The target is the bacterial UPF0235 protein EDD80_10818: MIQPHAEGVILFLHIQPGASTTEVAGLYGDSLKIRVHAPPVDGKANKALLDFLTKLFDVPRSRVQLLKGETGRKKSVLIRGISLPAAKAVLPEK

Our starting antibody Fv, with heavy (HC) and light (LC) chains each numbered sequentially: VH: EVQLVESGGGLVQPGGSLRLSCVASGLTVSDYSMSWVRQAPGKGLEWVSAIKRTDGYTYYSDSVKGRFTISRDSSMNTLYLQMDSLRVEDTAVYFCARLMEDVGEDGDSSGDGFDYWGQGTLVTVSS VL: QSVVTQPPSVSAAPGQKVTISCSGGSFSYPNNEASWYQQLPGTAPKLLIYDDKRHSSGIPDRFSGSKSGTSATLDITGLQTGDEADYYCGTFDIMIIRYVFGGGTKLTVL

Modelled complex:
Amino acid sequence: MIQPHAEGVILFLHIQPGASTTEVAGLYGDSLKIRVHAPPVDGKANKALLDFLTKLFDVPRSRVQLLKGETGRKKSVLIRGISLPAAKAVLPEK
Amino acid sequence: EVQLVESGGGLVQPGGSLRLSCVASGLTVSDYSMSWVRQAPGKGLEWVSAIKRTDGYTYYSDSVKGRFTISRDSSMNTLYLQMDSLRVEDTAVYFCARLMEDVGEDGDSSGDGFDYWGQGTLVTVSS
Amino acid sequence: QSVVTQPPSVSAAPGQKVTISCSGGSFSYPNNEASWYQQLPGTAPKLLIYDDKRHSSGIPDRFSGSKSGTSATLDITGLQTGDEADYYCGTFDIMIIRYVFGGGTKLTVL
Repeated sequence: MIQPHAEGVILFLHIQPGASTTEVAGLYGDSLKIRVHAPPVDGKANKALLDFLTKLFDVPRSRVQLLKGETGRKKSVLIRGISLPAAKAVLPEK
Repeated sequence: EVQLVESGGGLVQPGGSLRLSCVASGLTVSDYSMSWVRQAPGKGLEWVSAIKRTDGYTYYSDSVKGRFTISRDSSMNTLYLQMDSLRVEDTAVYFCARLMEDVGEDGDSSGDGFDYWGQGTLVTVSS
Repeated sequence: QSVVTQPPSVSAAPGQKVTISCSGGSFSYPNNEASWYQQLPGTAPKLLIYDDKRHSSGIPDRFSGSKSGTSATLDITGLQTGDEADYYCGTFDIMIIRYVFGGGTKLTVL
């Protein structure tokens, strides 16, 4: 899901590592499900996720910040400098 | 056994500088989000700063932002807090703490807490 | 400027139950779990509870945590004199993007 924030938006994500492609894969409960093309080890999935979000939202890497969930599949990510309507327009409808 | 040992505290004048060190054993500091937490005499806990595991992103409380710098050295397995432009209000015991993240049985949940703390090192800022 | 608020003190007799509250709007957001710490005099804090209700290693079941709405709660049953300590709640406040602690609660066992 997406939460407005003074600096941008916060994404609440559920990650599936080890996928053949990195893509938005719909909803998982109250979270946005993302498949990640990276092994589920040593932060590789985290780096792949942040890189994907950078491209998806067309923002500099410095505006994409992992806030919580460095170890688990549930993550909170801040995207700075984007409005809630603009962020929602980027996400596919599922 | 995990052990965190702080050092570098002492007496310093306002406007001075100190560098605190936290040497870790039984864990690798770059594998975890690490924090400094302080406690002024007779007061509660105040979170000061953190460095994140994934991207090395640093966070600071408003009271220290622009004056303190957290860093780590993987080769020395050590966390640092560089404290500049010290004020009397910075007088406290400074703890090094590890942020633990635990994954639930199904792999979906993730919870945090500071599960290991050092003994603390006292910083006194006084003229 | 505490983002989360605790009562300054609570007291009860040995064998009784106490409840320590920790209130803050940040608890209504997803992924904003509470943690609880015990600090005995002259010692470093010790993690009791994380992820709202999960026990840290070696913590007895008479310590329990919960969270509902904007409030997190630590319950301590079967009070012992050794439980006299300061208790802190903590959380990552996603809106200010910082870890925060409550002001602490002094528990007195009468």

Every structure and binding effect here, however plausible, is computed rather than measured.

## Trial 1

We begin with HC K52->H, T54->N and V103->Q, plus LC I94->M. HC K52 and T54 hold target E70, HC V103 meets target T71 and G72, and LC I94 rests on target I10, F12 and L67.

Following these mutations, the binder is predicted to bind about as tightly as the starting design, which remains our parent. Both CDR-H2 replacements still hydrogen-bond to target E70, perhaps cushioning the loss of the lysine's salt bridge.

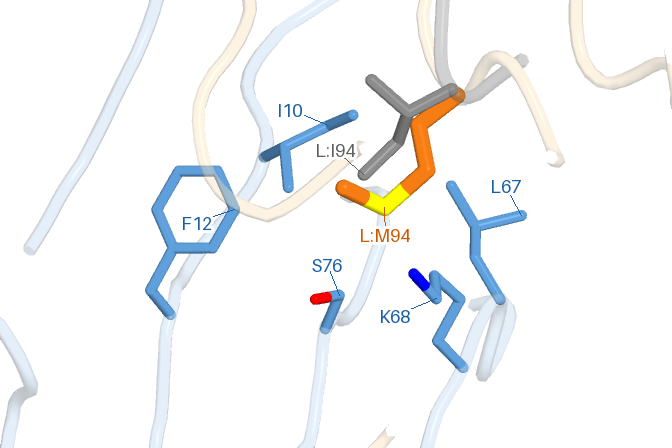
LC I94->M, old side chain gray and new orange, with target I10, F12, L67, K68 and S76 in blue. Dashes in these pictures mark polar contacts in a single prediction; the discussion ignores those that don't recur across predictions.

## Trial 2

Next come HC R53->V and S110->Y, with LC N31->G. The arginine hydrogen-bonds to target E70 and T71, the asparagine to K68 and S76, and the serine grazes G69.

The predicted verdict is affinity-enhancing, so this becomes the parent. The mutated residues actually lose contacts, but HC D55 gains a salt bridge to target R61, and HC D106 a backbone hydrogen bond to target R73. The benefit may come from loops resettling.

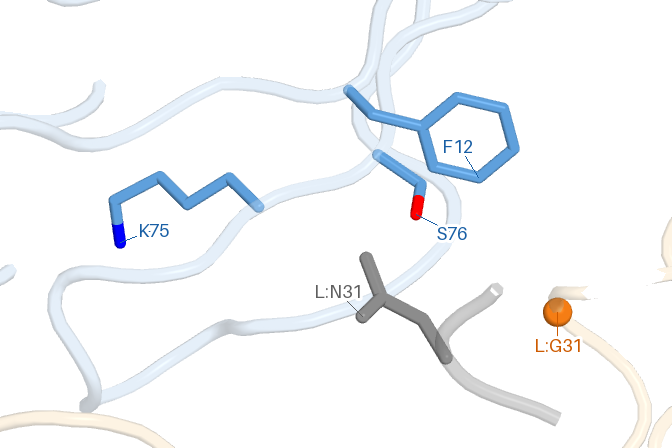
LC N31->G beside target F12, K75 and S76.

## Trial 3

Now take HC S33->F, LC F92->V and LC I97->L. The originals respectively brush target E70, lean on K68 and meet H5.

These changes sharply decrease predicted affinity. No reliable binding arrangement emerges, so contacts cannot tell us why.

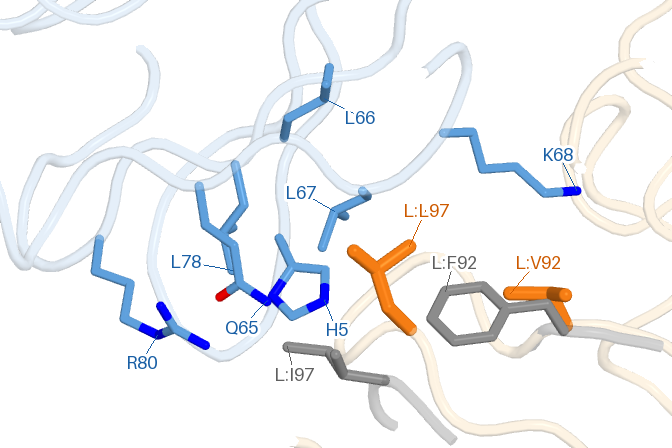
LC I97->L and F92->V, overlaid on the parent's pose, near target H5, L67 and K68.

## Trial 4

HC T54->S accompanies three CDR-L3 mutations: LC F92->D, I94->V and M95->I. The threonine hydrogen-bonds to target N46 and E70, while the LC trio covers target H5, I10, F12, L67 and K68.

Relative to the parent, the modelled association is far weaker. Serine switches to the target backbone at L66 and L67, and valine loses target I10 and L67. Thinner hydrophobic coverage plausibly contributes.

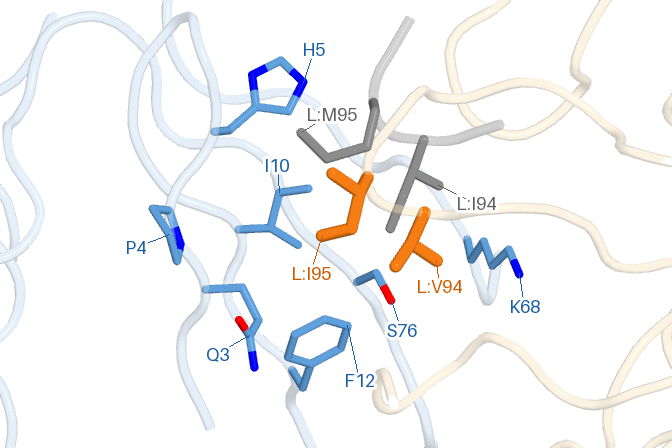
LC I94->V and M95->I near target H5, I10, F12 and K68.

## Trial 5

Consider HC K52->M and Y57->D, with LC Y29->G. In CDR-H2, the lysine contacts target E70 and the L67 backbone, and the tyrosine lies against target Q65. LC Y29 has no stable partner.

Our predicted call is reduced binding. Methionine cannot make the lysine's hydrogen bond, and aspartate scarcely reaches target Q65. Either loss could matter.

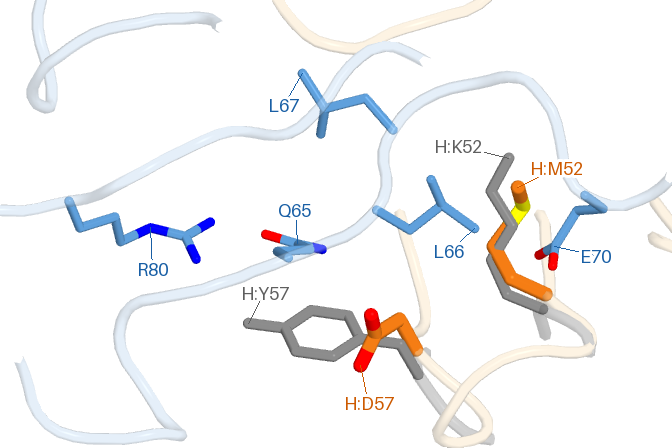
HC K52->M and Y57->D near target Q65, L67 and E70.

## Trial 6

The same CDR-H2 contacts are in play with HC K52->V and Y57->T, joined by LC M95->L, whose methionine sits on target H5.

With these mutations, we expect looser binding. Valine loses the hydrogen bond to target L67, threonine leaves Q65, and leucine keeps only a backbone bond to H5. The shorter side chains probably lack reach.

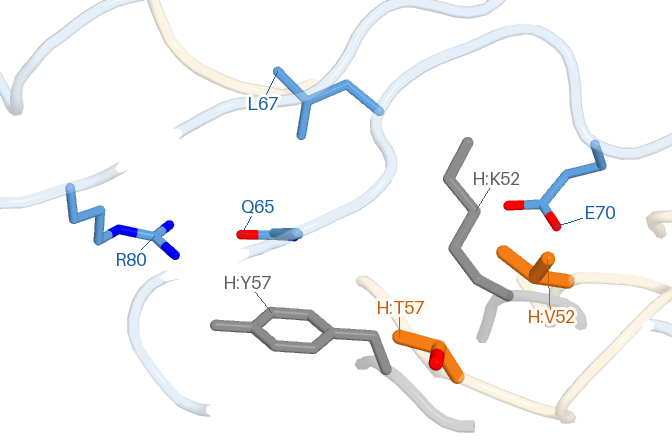
HC K52->V and Y57->T near target Q65, L67 and E70.

## Trial 7

Here we have HC E101->R and D108->W in CDR-H3, plus LC I97->R. The glutamate hydrogen-bonds along target E70 to G72, the aspartate bonds to H14, and the isoleucine touches H5.

The prediction reads strongly affinity-reducing, with no dependable pose. Trading away acids and adding arginines may suit this lysine-rich site poorly.

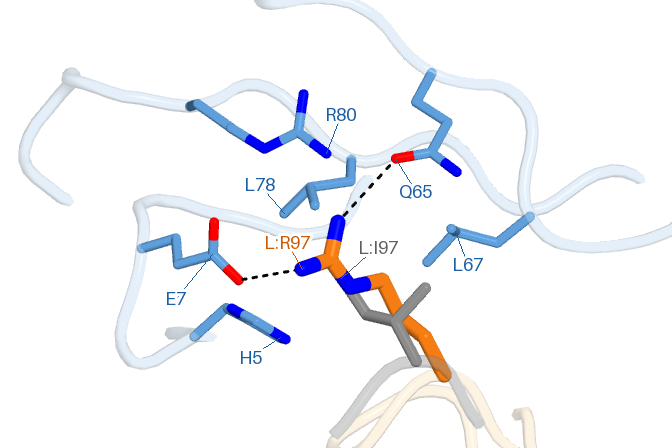
LC I97->R near target H5, E7, L67 and R80.

## Trial 8

Now HC V53->W and D55->G accompany the reversion LC G31->N. The valine skims target E70, the aspartate pairs with R61, and the glycine's backbone bonds to K68.

Together, the changes decrease computed affinity. Tryptophan settles against target G43 and E70, and asparagine recovers target S76, but the R61 salt bridge disappears. That loss may outweigh the gains.

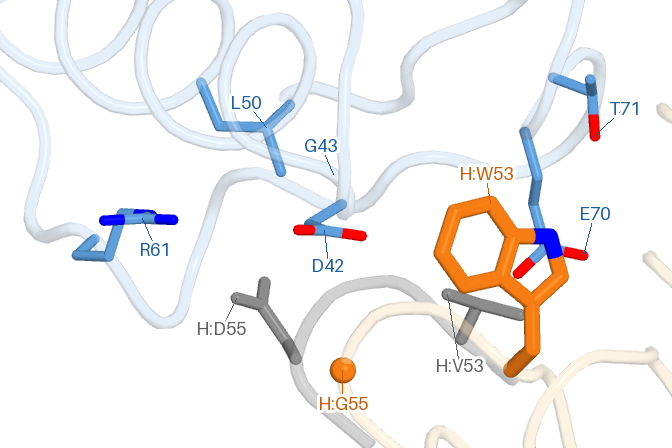
HC V53->W and D55->G near target G43, R61 and E70.

## Trial 9

A single mutation, LC N32->L, replaces a CDR-L1 asparagine that only grazes target K68.

Compared with the parent, predicted association weakens. Leucine is equally peripheral, while LC I94 slips off target K68, suggesting an indirect effect.

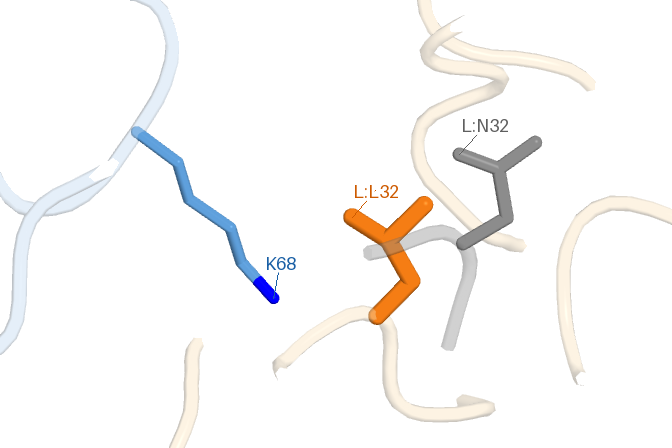
LC N32->L beside target K68.

## Trial 10

What about HC G104->S? This CDR-H3 glycine makes no lasting target contact.

The computed call is enhanced binding, and we carry it forward. Serine makes no lasting contact either, but HC Y57, E101 and S109 find new hydrogen bonds to the target backbone as other contacts fade. Being less flexible than glycine, serine may favor a useful loop shape.

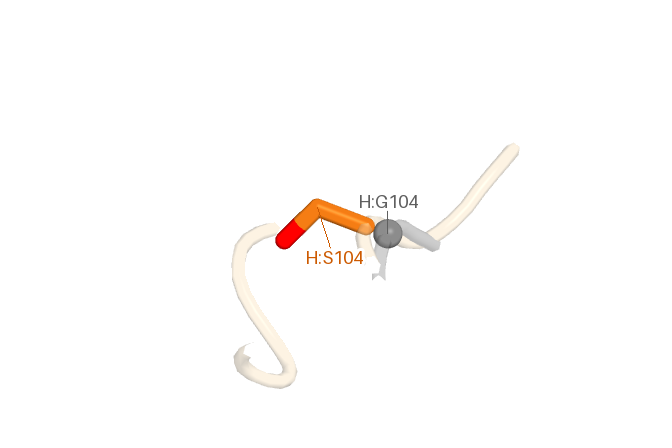
HC G104->S, with no target residue close enough to draw.

## Trial 11

Next are HC D55->E, LC I94->L and LC R98->Q. The aspartate pairs with target R61, the isoleucine covers the hydrophobic patch around target F12, and the arginine has no regular partner.

After these mutations, predicted binding is about as tight as before, so the parent stays. Glutamate preserves the salt bridge, and leucine trades target I10 for S76. Similar chemistry apparently does a similar job.

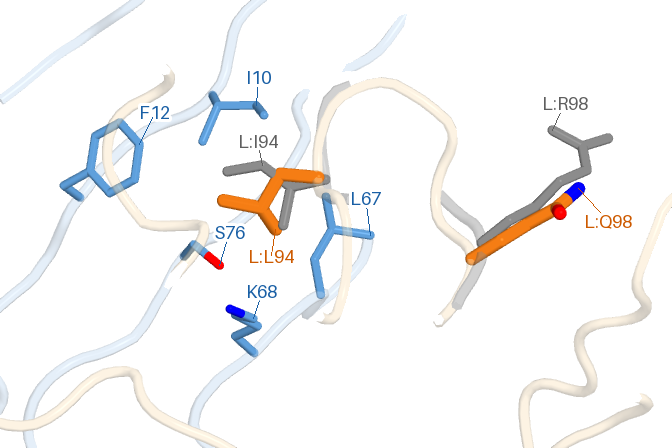
LC I94->L and R98->Q with target I10, F12, L67 and S76.

## Trial 12

LC I94->L returns at that patch, now with HC Y59->D, M100->G and S109->G. The tyrosine hydrogen-bonds to target Q65, and the serine to the backbone of target G72 and K74. The methionine lacks steady contact.

The set is predicted to be affinity-enhancing and becomes the parent. Aspartate releases target Q65, but leucine adds S76 while keeping I10. Notice also HC Y110, now lying against target K68, K74 and K75. The new glycines may let its ring settle among those long side chains, though no mutation can take individual credit.

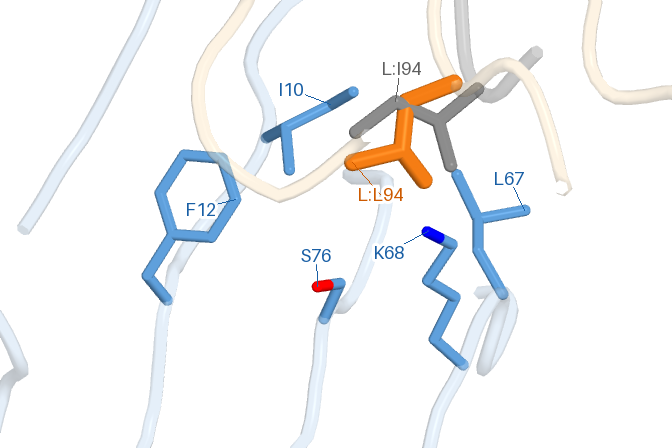
LC I94->L among target I10, F12, L67, K68 and S76.

## Trial 13

Take HC Y57->D and G107->R, with LC L94->I and I97->T. The tyrosine rests on target Q65, the glycine brushes R73, and both LC residues meet the patch containing target L67.

These changes lower the binder's predicted affinity. Aspartate again largely lets go of target Q65, and isoleucine loses target H5, F12 and S76. Both are plausible causes.

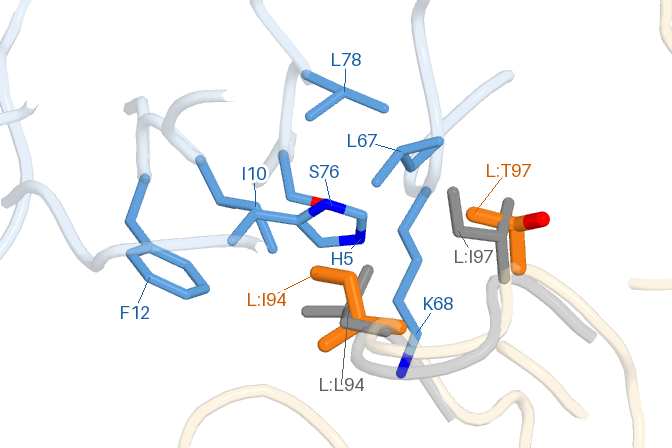
LC L94->I and I97->T near target H5, F12, L67 and S76.

## Trial 14

LC N32->K, alone, revisits the asparagine at the edge of target K68.

Against the parent, modelled association is weaker. Lysine hardly engages the target, and LC Y29 loses target P4 and I10. Charge repulsion cannot explain leucine's earlier result, so a likelier shared reason is that asparagine supports CDR-L1's shape.

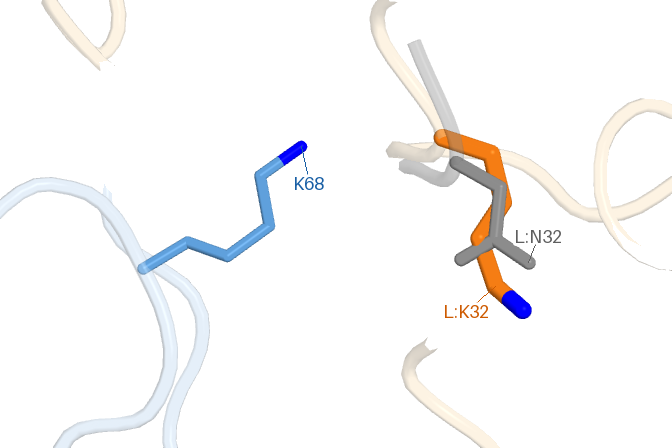
LC N32->K beside target K68.

## Trial 15

Now come HC Y57->I, D108->Q and Y110->R, plus LC F92->P. In order, the originals contact target Q65, the H14 and Y28 pair, the lysine cluster, and K68.

The prediction calls for greatly reduced binding. Glutamine drops the aspartate's hydrogen bonds, arginine brings positive charge beside target K74, and proline, lacking an amide hydrogen, loses the backbone bond to target K68. These penalties probably add up.

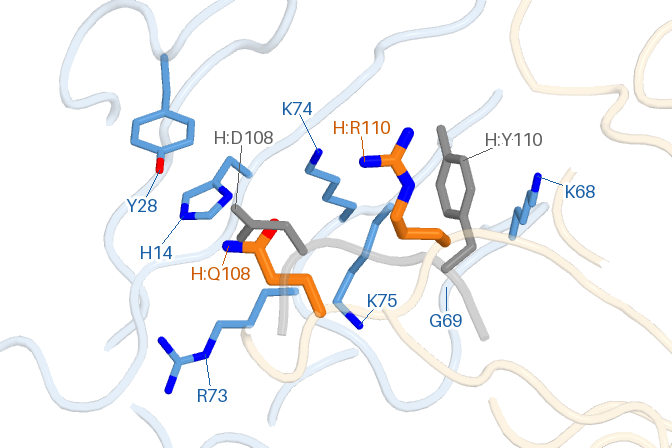
HC Y110->R and D108->Q near target H14, Y28, K68 and K74.

## Trial 16

Consider HC S33->L and Y110->M, with LC L94->Q and I97->L. The serine has no firm contact, the tyrosine meets the target's lysines and S76, and the LC pair occupies the hydrophobic patch.

Following these mutations, we expect much looser binding. Methionine keeps the lysines but loses target S76, while glutamine gives up target I10 and F12. A polar amide likely suits that greasy surface poorly, though bulk at HC 33 is also suspect, as in trial 3.

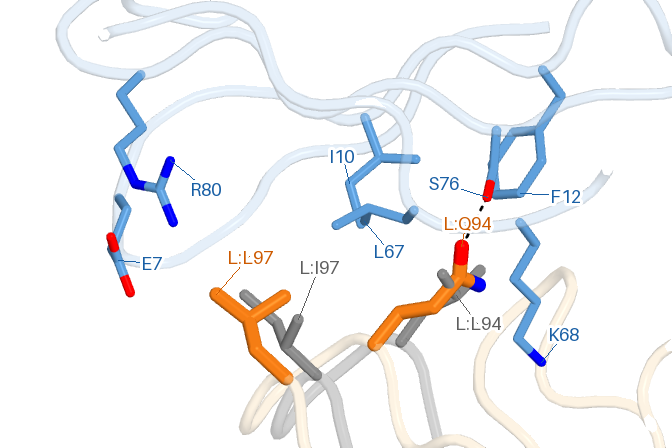
LC L94->Q and I97->L near target I10, F12, L67 and S76.

## Trial 17

Here HC G109->V joins LC Y29->S and G31->A. HC G109 skims target K74, the tyrosine contacts target P4 and I10, and LC G31 bonds through its backbone to target K68.

The computed verdict is affinity-reducing. Serine loses the tyrosine's contacts and alanine loses the backbone bond, suggesting that CDR-L1 sits less snugly.

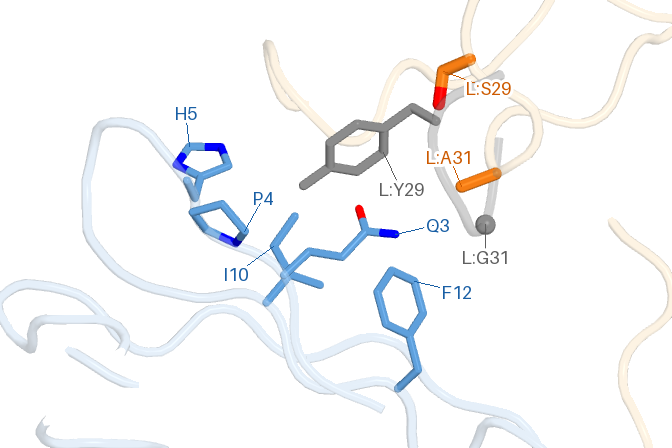
LC Y29->S and G31->A near target Q3, P4, I10 and F12.

## What the predictions favor

The best design comes from trial 12 and is predicted to bind far better than the start. It carries HC R53->V, Y59->D, M100->G, G104->S, S109->G and S110->Y, with LC N31->G and I94->L.

Its sequence is: VH: EVQLVESGGGLVQPGGSLRLSCVASGLTVSDYSMSWVRQAPGKGLEWVSAIKVTDGYTDYSDSVKGRFTISRDSSMNTLYLQMDSLRVEDTAVYFCARLGEDVSEDGDGYGDGFDYWGQGTLVTVSS VL: QSVVTQPPSVSAAPGQKVTISCSGGSFSYPGNEASWYQQLPGTAPKLLIYDDKRHSSGIPDRFSGSKSGTSATLDITGLQTGDEADYYCGTFDLMIIRYVFGGGTKLTVL

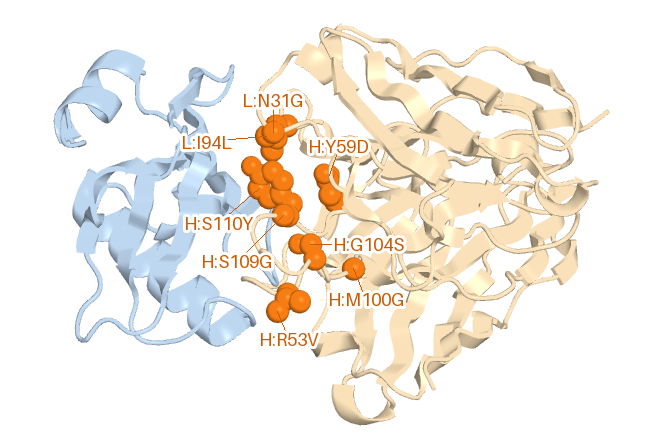
The final complex, target pale blue and binder pale orange, with side chains that differ from the start as orange spheres.

So what does this target want? Most mutations came in groups, so our reading is tentative. The predictions favor a sizeable hydrophobe at LC 94, such as leucine, over target I10, F12 and L67. They favor aromatics at HC 110 and LC 92 around target K68, and at HC 57 against target Q65. Polar anchors complete the interface: hydrogen-bonding side chains at HC 52 and 54, an acid at HC 55 for target R61, and HC D108 for target H14 and Y28.

Residues with little direct contact matter too, so the predictions favor keeping HC S104 and LC N32. They argue against bulk at HC 33, small or polar side chains at LC 94, and added positive charge in CDR-H3.